Target, large ribosomal subunit protein uL29 from a Legionellales bacterium: MKTSELREKTDEELQSLLTEELRSQFNLRMRKGTGQLDKPSEIKKTRRNIARINTILNENKASIDKEKI

Starting design, a 94-residue minibinder: SMTEVEVIIELLQELIEILEGILGKPVDAKAISEGLDDIKRVVDKAAERYPRIRAIKDKVDKIIELAKQVIEKGENKEELKKELSDFKEELENN

The predicted pose of the binder on its target:
């Protein structure tokens, strides 16, 4: 998932994507915990995606605060 | 399409099924605990926004605490089974 694609989304869409990525991360960690995880690199992918989404949400929030009147 | 509340409810139903399946089995306690912490963060944040999630937050917290006791010490399995069954029914009835 490219950062440029994420920047095109509304905050509501980004929150929905964040929740889906957190759901994926949870399932991957539970699979790891039960010895059922085939691709450990997928946990790193979800972590990076979560970080990207949070970064954009924080940037949007900071931008709104600076333009606030 | 699914709302954020509907996604969280499905996530909690998945949590219940997974916890029911690992009772009495050897697991990687660290990995499971990290997954439980993921759920707590999702529910805590959502509870600030959604009364439906806020209403179930205490049950989620109790289940997470019991699950950690089960995976770390092997204790309270009967209480966890009861809480999972009760919560499962609650989520189905909405």
């Amino acid at each position: 998932m490219k950062t440029s694609e994420l920047r095109e989304k509304t905050d509501e869409e980004l929150q929905s994507l964040l929740t889906e990525e957190l759901r994926s991360q949870f399932n991957l960690r539970m699979r790891k915990g039960t010895g059922q995880l085939d691709k450990p690199s997928e946990i790193k992918k979800t972590r990076r995606n979560i970080a990207r989404i949070n970064t954009i949400l924080n940037e949007n929030k900071a931008s709104i605060d600076k333009e606030k009147i | 399409s699914m709302t954020e509340v509907e996604v969280i409810i499905e996530l909690l139903q998945e949590l219940i099924e997974i916890l029911e399946g690992i009772l009495g089995k050897p697991v990687d306690a660290k990995a499971i605990s990290e997954g439980l912490d993921d759920i707590k963060r999702v529910v805590d944040k959502a509870a600030e926004r959604y009364p439906r999630i806020r209403a179930i937050k205490d049950k989620v917290d109790k289940i997470i605490e019991l699950a950690k006791q089960v995976i770390e010490k092997g204790e309270n399995k009967e209480e966890l089974k009861k809480e999972l069954s009760d919560f499962k029914e609650e989520l189905e009835n909405n």

The site was a helical stretch of the target from Gln15 to Thr34, with hydrophobic Leu22, Phe26 and Met30 lying alongside charged Arg23 and Arg29. The binder met it with two helices and their connecting loop. All structures and changes in binding described here were predicted, not measured.

## Step 1: Glu14 and Asp38

Glu14→Leu + Asp38→Glu was predicted to be deleterious relative to the starting design. The original binder residues formed salt bridges with target Arg23 and Arg29, respectively. Leucine cannot pair with a charge, and glutamate reaches farther than aspartate, but without a reliable pose neither could be blamed.

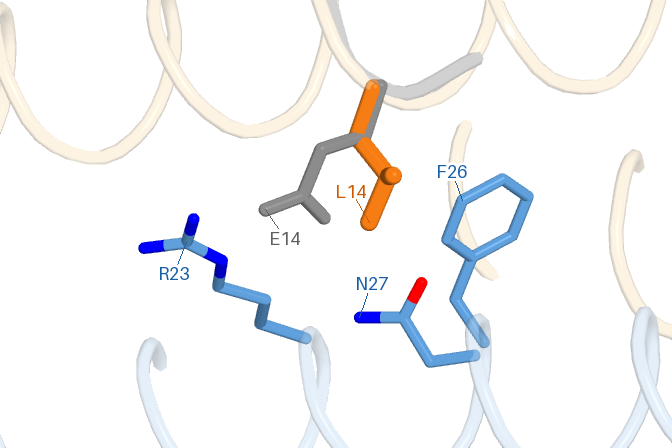
Glu14→Leu overlaid on the earlier pose, with the old side chain gray, the new one orange and target Arg23, Phe26 and Asn27 blue. Here and below, any dashes link polar atoms that lie close in one sampled model; the description keeps to bonds found in a majority of the models.

## Step 2: Val7 and Gly35

Val7→Gln + Gly35→Asp was predicted to be damaging. Val7 had rested on target Thr19, while Gly35 grazed Phe26, Arg29 and Met30. A charged side chain may fit poorly in that space, although the variant's placement was too uncertain to tell.

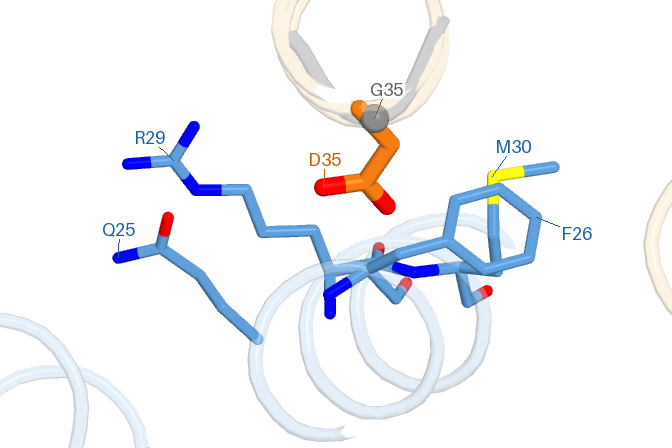
Gly35→Asp overlaid on the earlier pose, near target Phe26, Arg29 and Met30.

## Step 3: Asp28 and Glu34

Asp28→Asn + Glu34→Arg was predicted to be neutral. Asp28 had hydrogen-bonded to target Gly33 through its backbone, which asparagine could also do, and Glu34 had lain against Arg29. The new contacts could not be established.

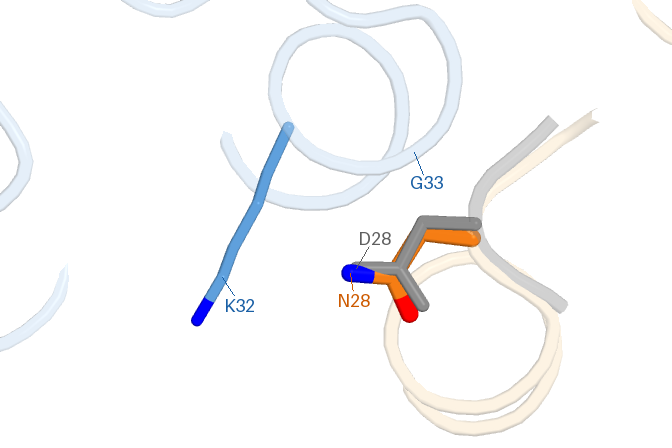
Asp28→Asn beside target Lys32 and Gly33.

## Step 4: Leu15 and Glu34

Leu15→Trp + Glu34→Trp was predicted to be deleterious. Large rings replaced side chains that had touched target Phe26 and Arg29. Crowding was plausible, but no dependable pose emerged. The starting sequence remained the working design.

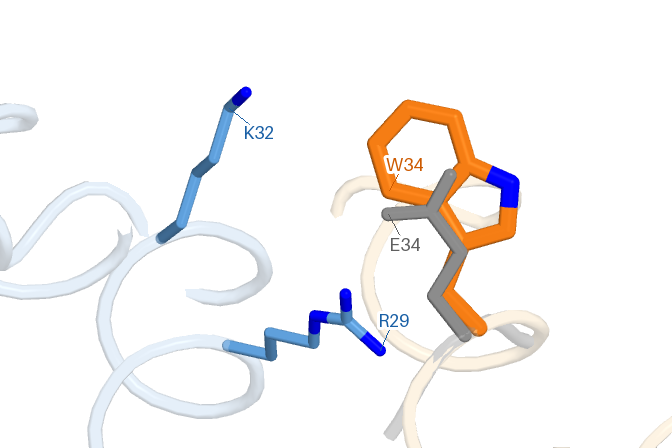
Glu34→Trp beside target Arg29 and Lys32.

## Step 5: Val7 and Leu11

Val7→Ile + Leu11→Met was predicted to be strongly beneficial and became the working design. Valine had packed only on target Thr19, whereas the larger isoleucine also reached Glu20 and Arg23. Flexible methionine kept leucine's contacts with Arg23 and Phe26, and binder Asp38 now met Phe26 too. The pair probably improved the fit, though their contributions could not be separated.

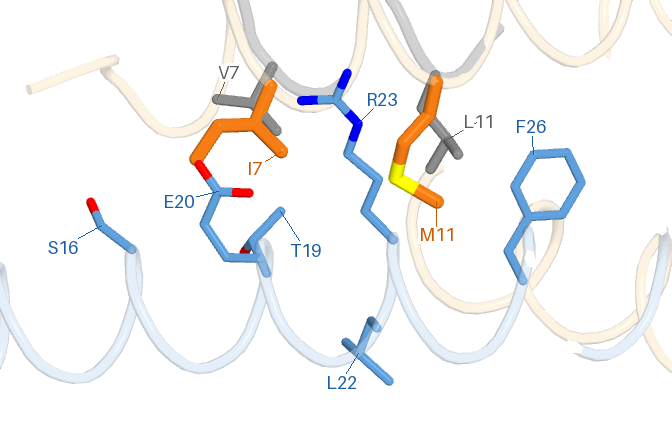
Val7→Ile + Leu11→Met against target Thr19, Glu20, Arg23 and Phe26.

## Step 6: Glu14

Glu14→Asp was predicted to be neutral and was not kept. The shorter acid preserved the salt bridge to target Arg23 and a hydrogen bond to Asn27, while adding packing on Asn27. Either length apparently served.

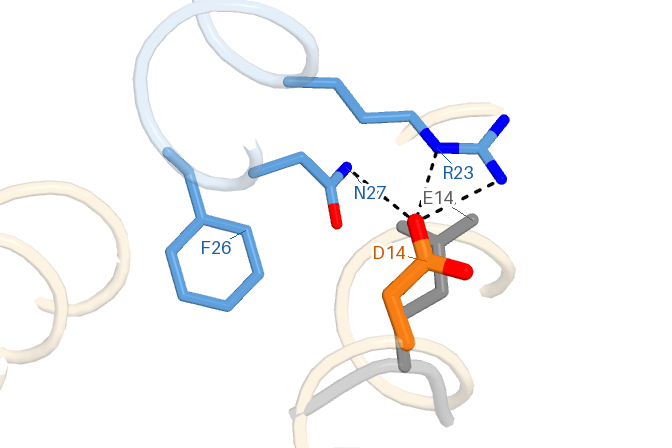
Glu14→Asp near target Arg23, Phe26 and Asn27.

## Step 7: Ile7 and Glu10

Ile7→Gln + Glu10→Met was predicted to be severely damaging. Glutamine made hydrogen bonds to target Ser16 and the Glu20 backbone, but gave up isoleucine's packing on Glu20 and Arg23. Methionine touched Arg23 without the former salt bridge. The new hydrogen bonds seemingly did not compensate, perhaps because polar groups must first shed water.

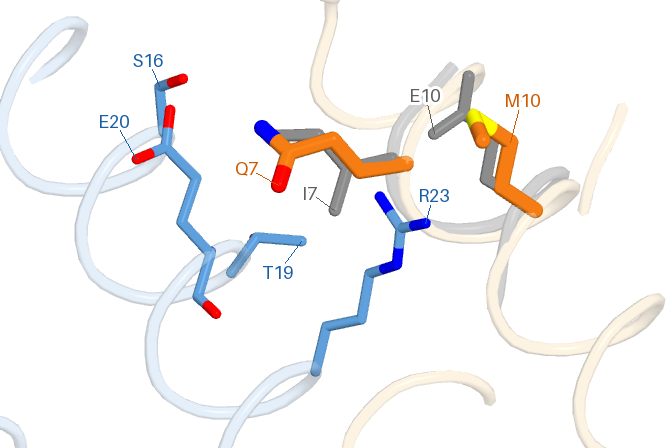
Ile7→Gln + Glu10→Met near target Ser16, Thr19, Glu20 and Arg23.

## Step 8: Ile18

Ile18→His was predicted to be advantageous and joined the working design. Histidine retained isoleucine's contacts with target Phe26 and Met30 and added a hydrogen bond to Asn27. Its ring offers both a flat face and polar nitrogens, which probably suited this boundary between greasy and polar surface.

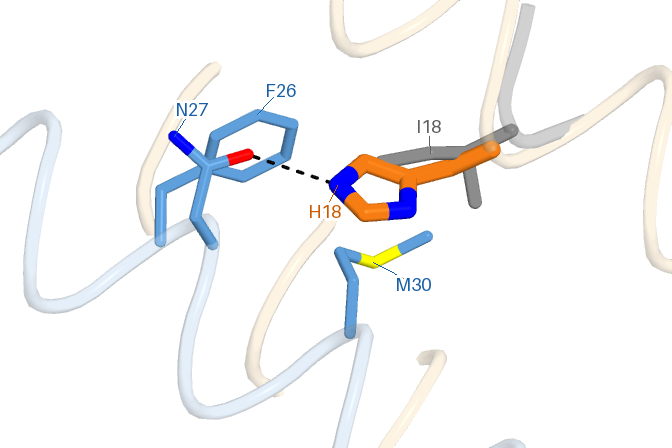
Ile18→His against target Phe26, Asn27 and Met30.

## Step 9: Glu14, Ala31, Ile39 and Arg41

Glu14→Asp + Ala31→Pro + Ile39→Val + Arg41→Asn was predicted to be beneficial, and all four changes were carried forward. Asp14 behaved as before, Pro31 extended alanine's contact with target Lys32 to Gly33, and Val39 stayed on Phe26.

Asn41 made no lasting contact, but it removed a positive charge near target Arg29, which now formed a salt bridge with binder Glu34. Reduced repulsion may have helped, although that change was never tested alone.

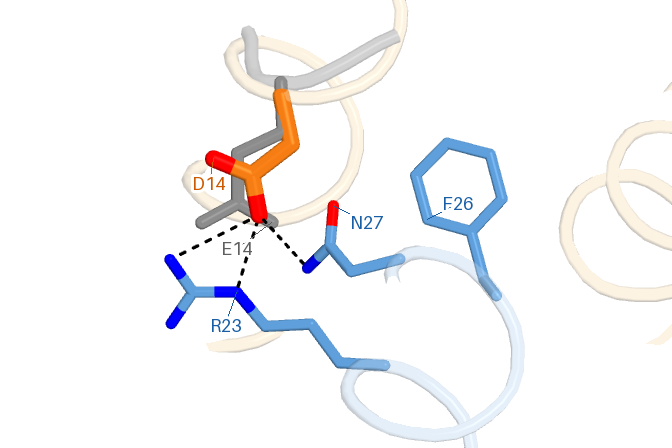
Glu14→Asp beside target Arg23, Phe26 and Asn27.

## Step 10: Glu10, Ile32, Val39 and Arg49

Glu10→Trp + Ile32→Ala + Val39→Met + Arg49→Gln was predicted to be highly deleterious. Alanine only brushed target Met30 and Gly33, where isoleucine had packed, and the salt bridges from binder positions 10 and 34 disappeared. Met39 still met Phe26, while position 49 lost a marginal contact with Gln15. Poorer coverage of Met30 was one possible cause.

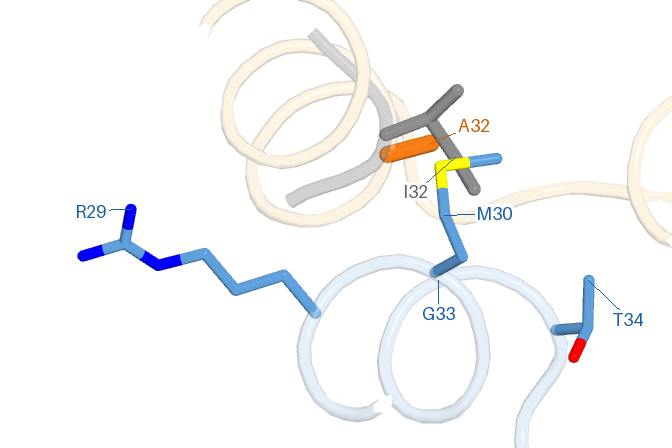
Ile32→Ala near target Arg29, Met30 and Gly33.

## Step 11: Met11, Leu15, His18 and Val42

Met11→Phe + Leu15→Met + His18→Met + Val42→Ala was predicted to be damaging. Phe11 additionally reached target Leu22, and Met15 and Ala42 kept their predecessors' partners, Phe26 and Leu22. However, Met18 could not supply histidine's hydrogen bond to Asn27, and binder Glu4 lost its bond to Gln15 and its packing on Thr19. These losses may have outweighed the gains.

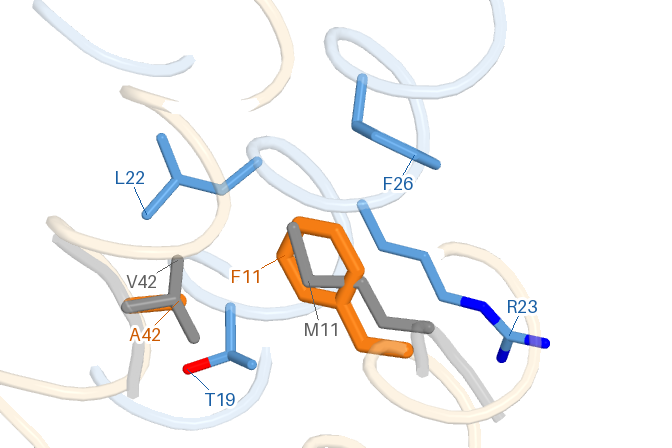
Met11→Phe + Val42→Ala near target Leu22, Arg23 and Phe26.

## Step 12: Glu10, Val27, Asp28 and Glu34

Glu10→Arg + Val27→Ile + Asp28→Tyr + Glu34→Ser was predicted to be tolerated, with no gain, and was set aside. Arg10 and Ser34 gave up salt bridges to target Arg23 and Arg29, suggesting that these two were dispensable. Ile27 remained peripheral, and Tyr28 kept the backbone bond to Gly33, which needs no particular side chain.

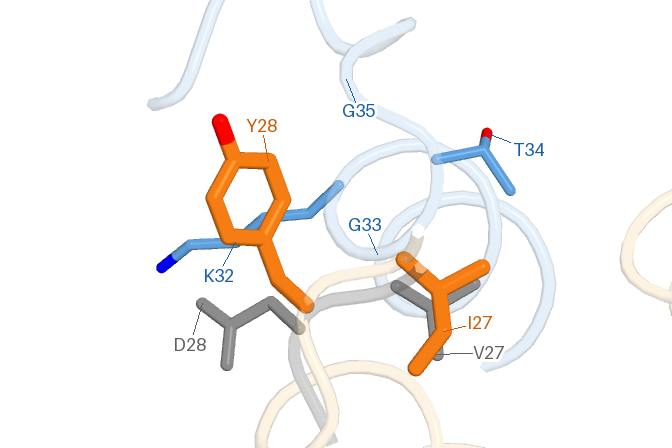
Asp28→Tyr + Val27→Ile near target Lys32, Gly33 and Thr34.

## Step 13: Leu15 and Ile32

For Leu15→Lys + Ile32→Val, the predicted effect was severely deleterious. One change put a charge in the position facing target Phe26, and the other shortened the side chain covering Met30. Either could disrupt hydrophobic packing, but the model gave no trustworthy pose.

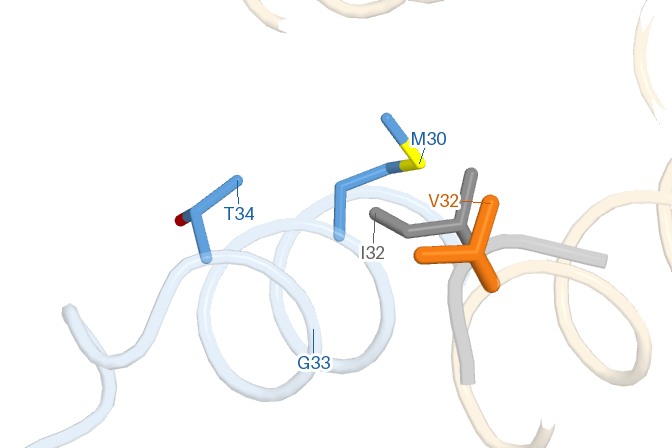
Ile32→Val near target Met30, Gly33 and Thr34.

## Step 14: Glu4, Glu10, Met11 and Val39

Glu4→Leu + Glu10→Ile + Met11→Asn + Val39→Leu was predicted to be very damaging. Leu4 lacked glutamate's hydrogen bonds to target Gln15 and Thr19, and small, polar Asn11 no longer reached Phe26. Ile10 dropped the Arg23 salt bridge, while Leu39 stayed on Phe26. The losses at positions 4 and 11 seemed the likeliest causes.

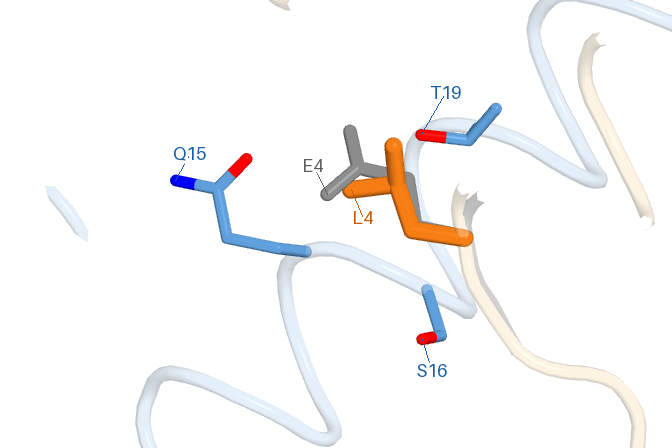
Glu4→Leu near target Gln15, Ser16 and Thr19.

## Step 15: Thr3, Glu4, Ile7 and Glu34

Thr3→Ser + Glu4→Met + Ile7→Val + Glu34→Lys was predicted to be deleterious. Ser3 remained marginal, and Val7 traded contact with target Ser16 for Arg23. Lys34 touched Arg29 without a salt bridge. Met4, like leucine, could not hydrogen-bond to Gln15 or Thr19, again suggesting a role for glutamate there.

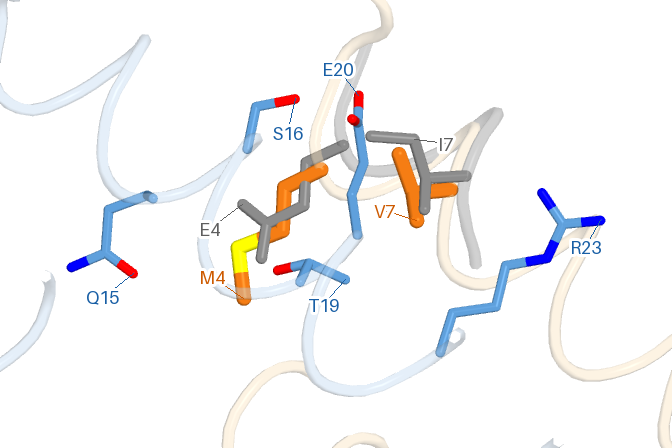
Ile7→Val + Glu4→Met near target Gln15, Ser16, Thr19, Glu20 and Arg23.

## Step 16: Ile22 and Asp38

Ile22→Tyr + Asp38→Tyr was predicted to be damaging. Tyr22 improved on isoleucine's slight contact with target Thr34, and Tyr38 reached Leu22. However, aspartate's salt bridge to Arg29, hydrogen bond to Gln25 and contact with Phe26 were lost. Added bulk apparently made a poor substitute.

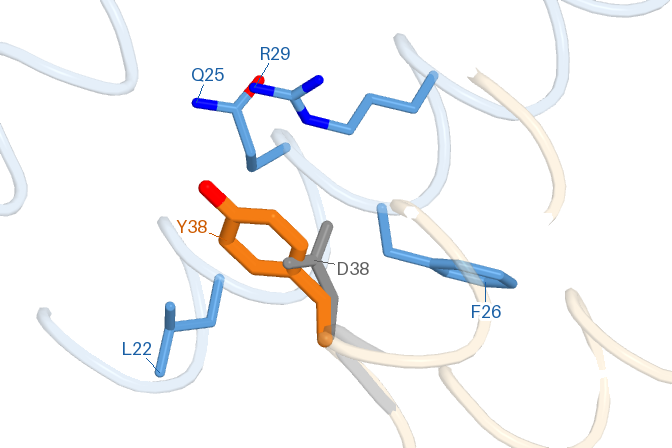
Asp38→Tyr among target Leu22, Gln25, Phe26 and Arg29.

## Step 17: Glu10

Glu10→Asn was predicted to be neutral and was not adopted. Asparagine only skimmed target Arg23, giving up glutamate's packing and salt bridge. That pairing therefore seemed to add little, perhaps because binder Asp14 also engaged Arg23.

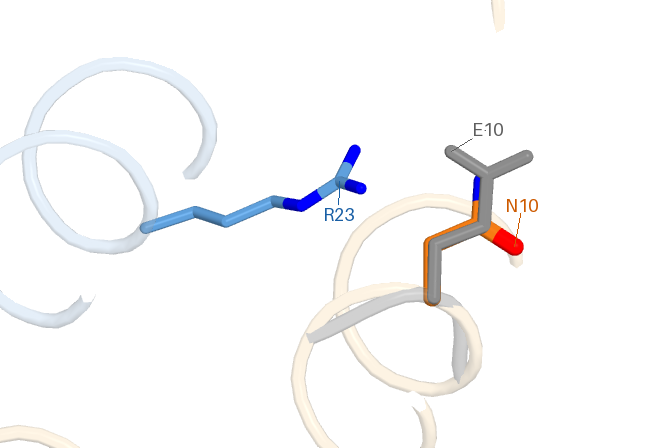
Glu10→Asn beside target Arg23.

## What the target wants

The best design, reached in step 9, carried Val7→Ile + Leu11→Met + Glu14→Asp + Ile18→His + Ala31→Pro + Ile39→Val + Arg41→Asn. It had a confidently modelled interface and was predicted to bind far better than the starting design.

Final sequence: SMTEVEIIIEMLQDLIEHLEGILGKPVDAKPISEGLDDVKNVVDKAAERYPRIRAIKDKVDKIIELAKQVIEKGENKEELKKELSDFKEELENN

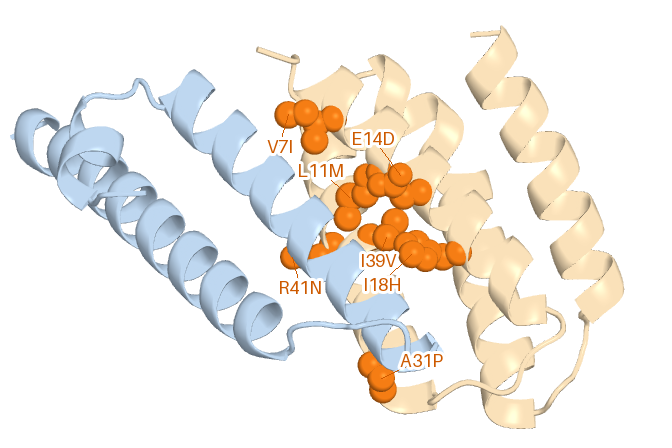
The final complex, with the target pale blue, the binder pale orange and side chains differing from the start as orange spheres.

The predictions favored a hydrophobic center of moderately sized side chains: binder Met11, Leu15 and Val39 around target Phe26, Ile32 on Met30, Val42 on Leu22 and Ile7 on Thr19. Around it they favored matched polar groups: binder Glu4 for target Gln15 and Thr19, either acid at position 14 for Arg23, and Asp38 for Gln25 and Arg29. The clearest single gain came from His18, which combined packing with a hydrogen bond to Asn27. Binder positions 10, 28 and 34 appeared more permissive.

The predictions argued against polar replacements at binder positions 7, 11 and 15, a smaller residue at 32, nonpolar residues at 4 and a bulky ring at 38, and possibly against a positive charge at 41. These cautions came from combined changes, so each remained an inference.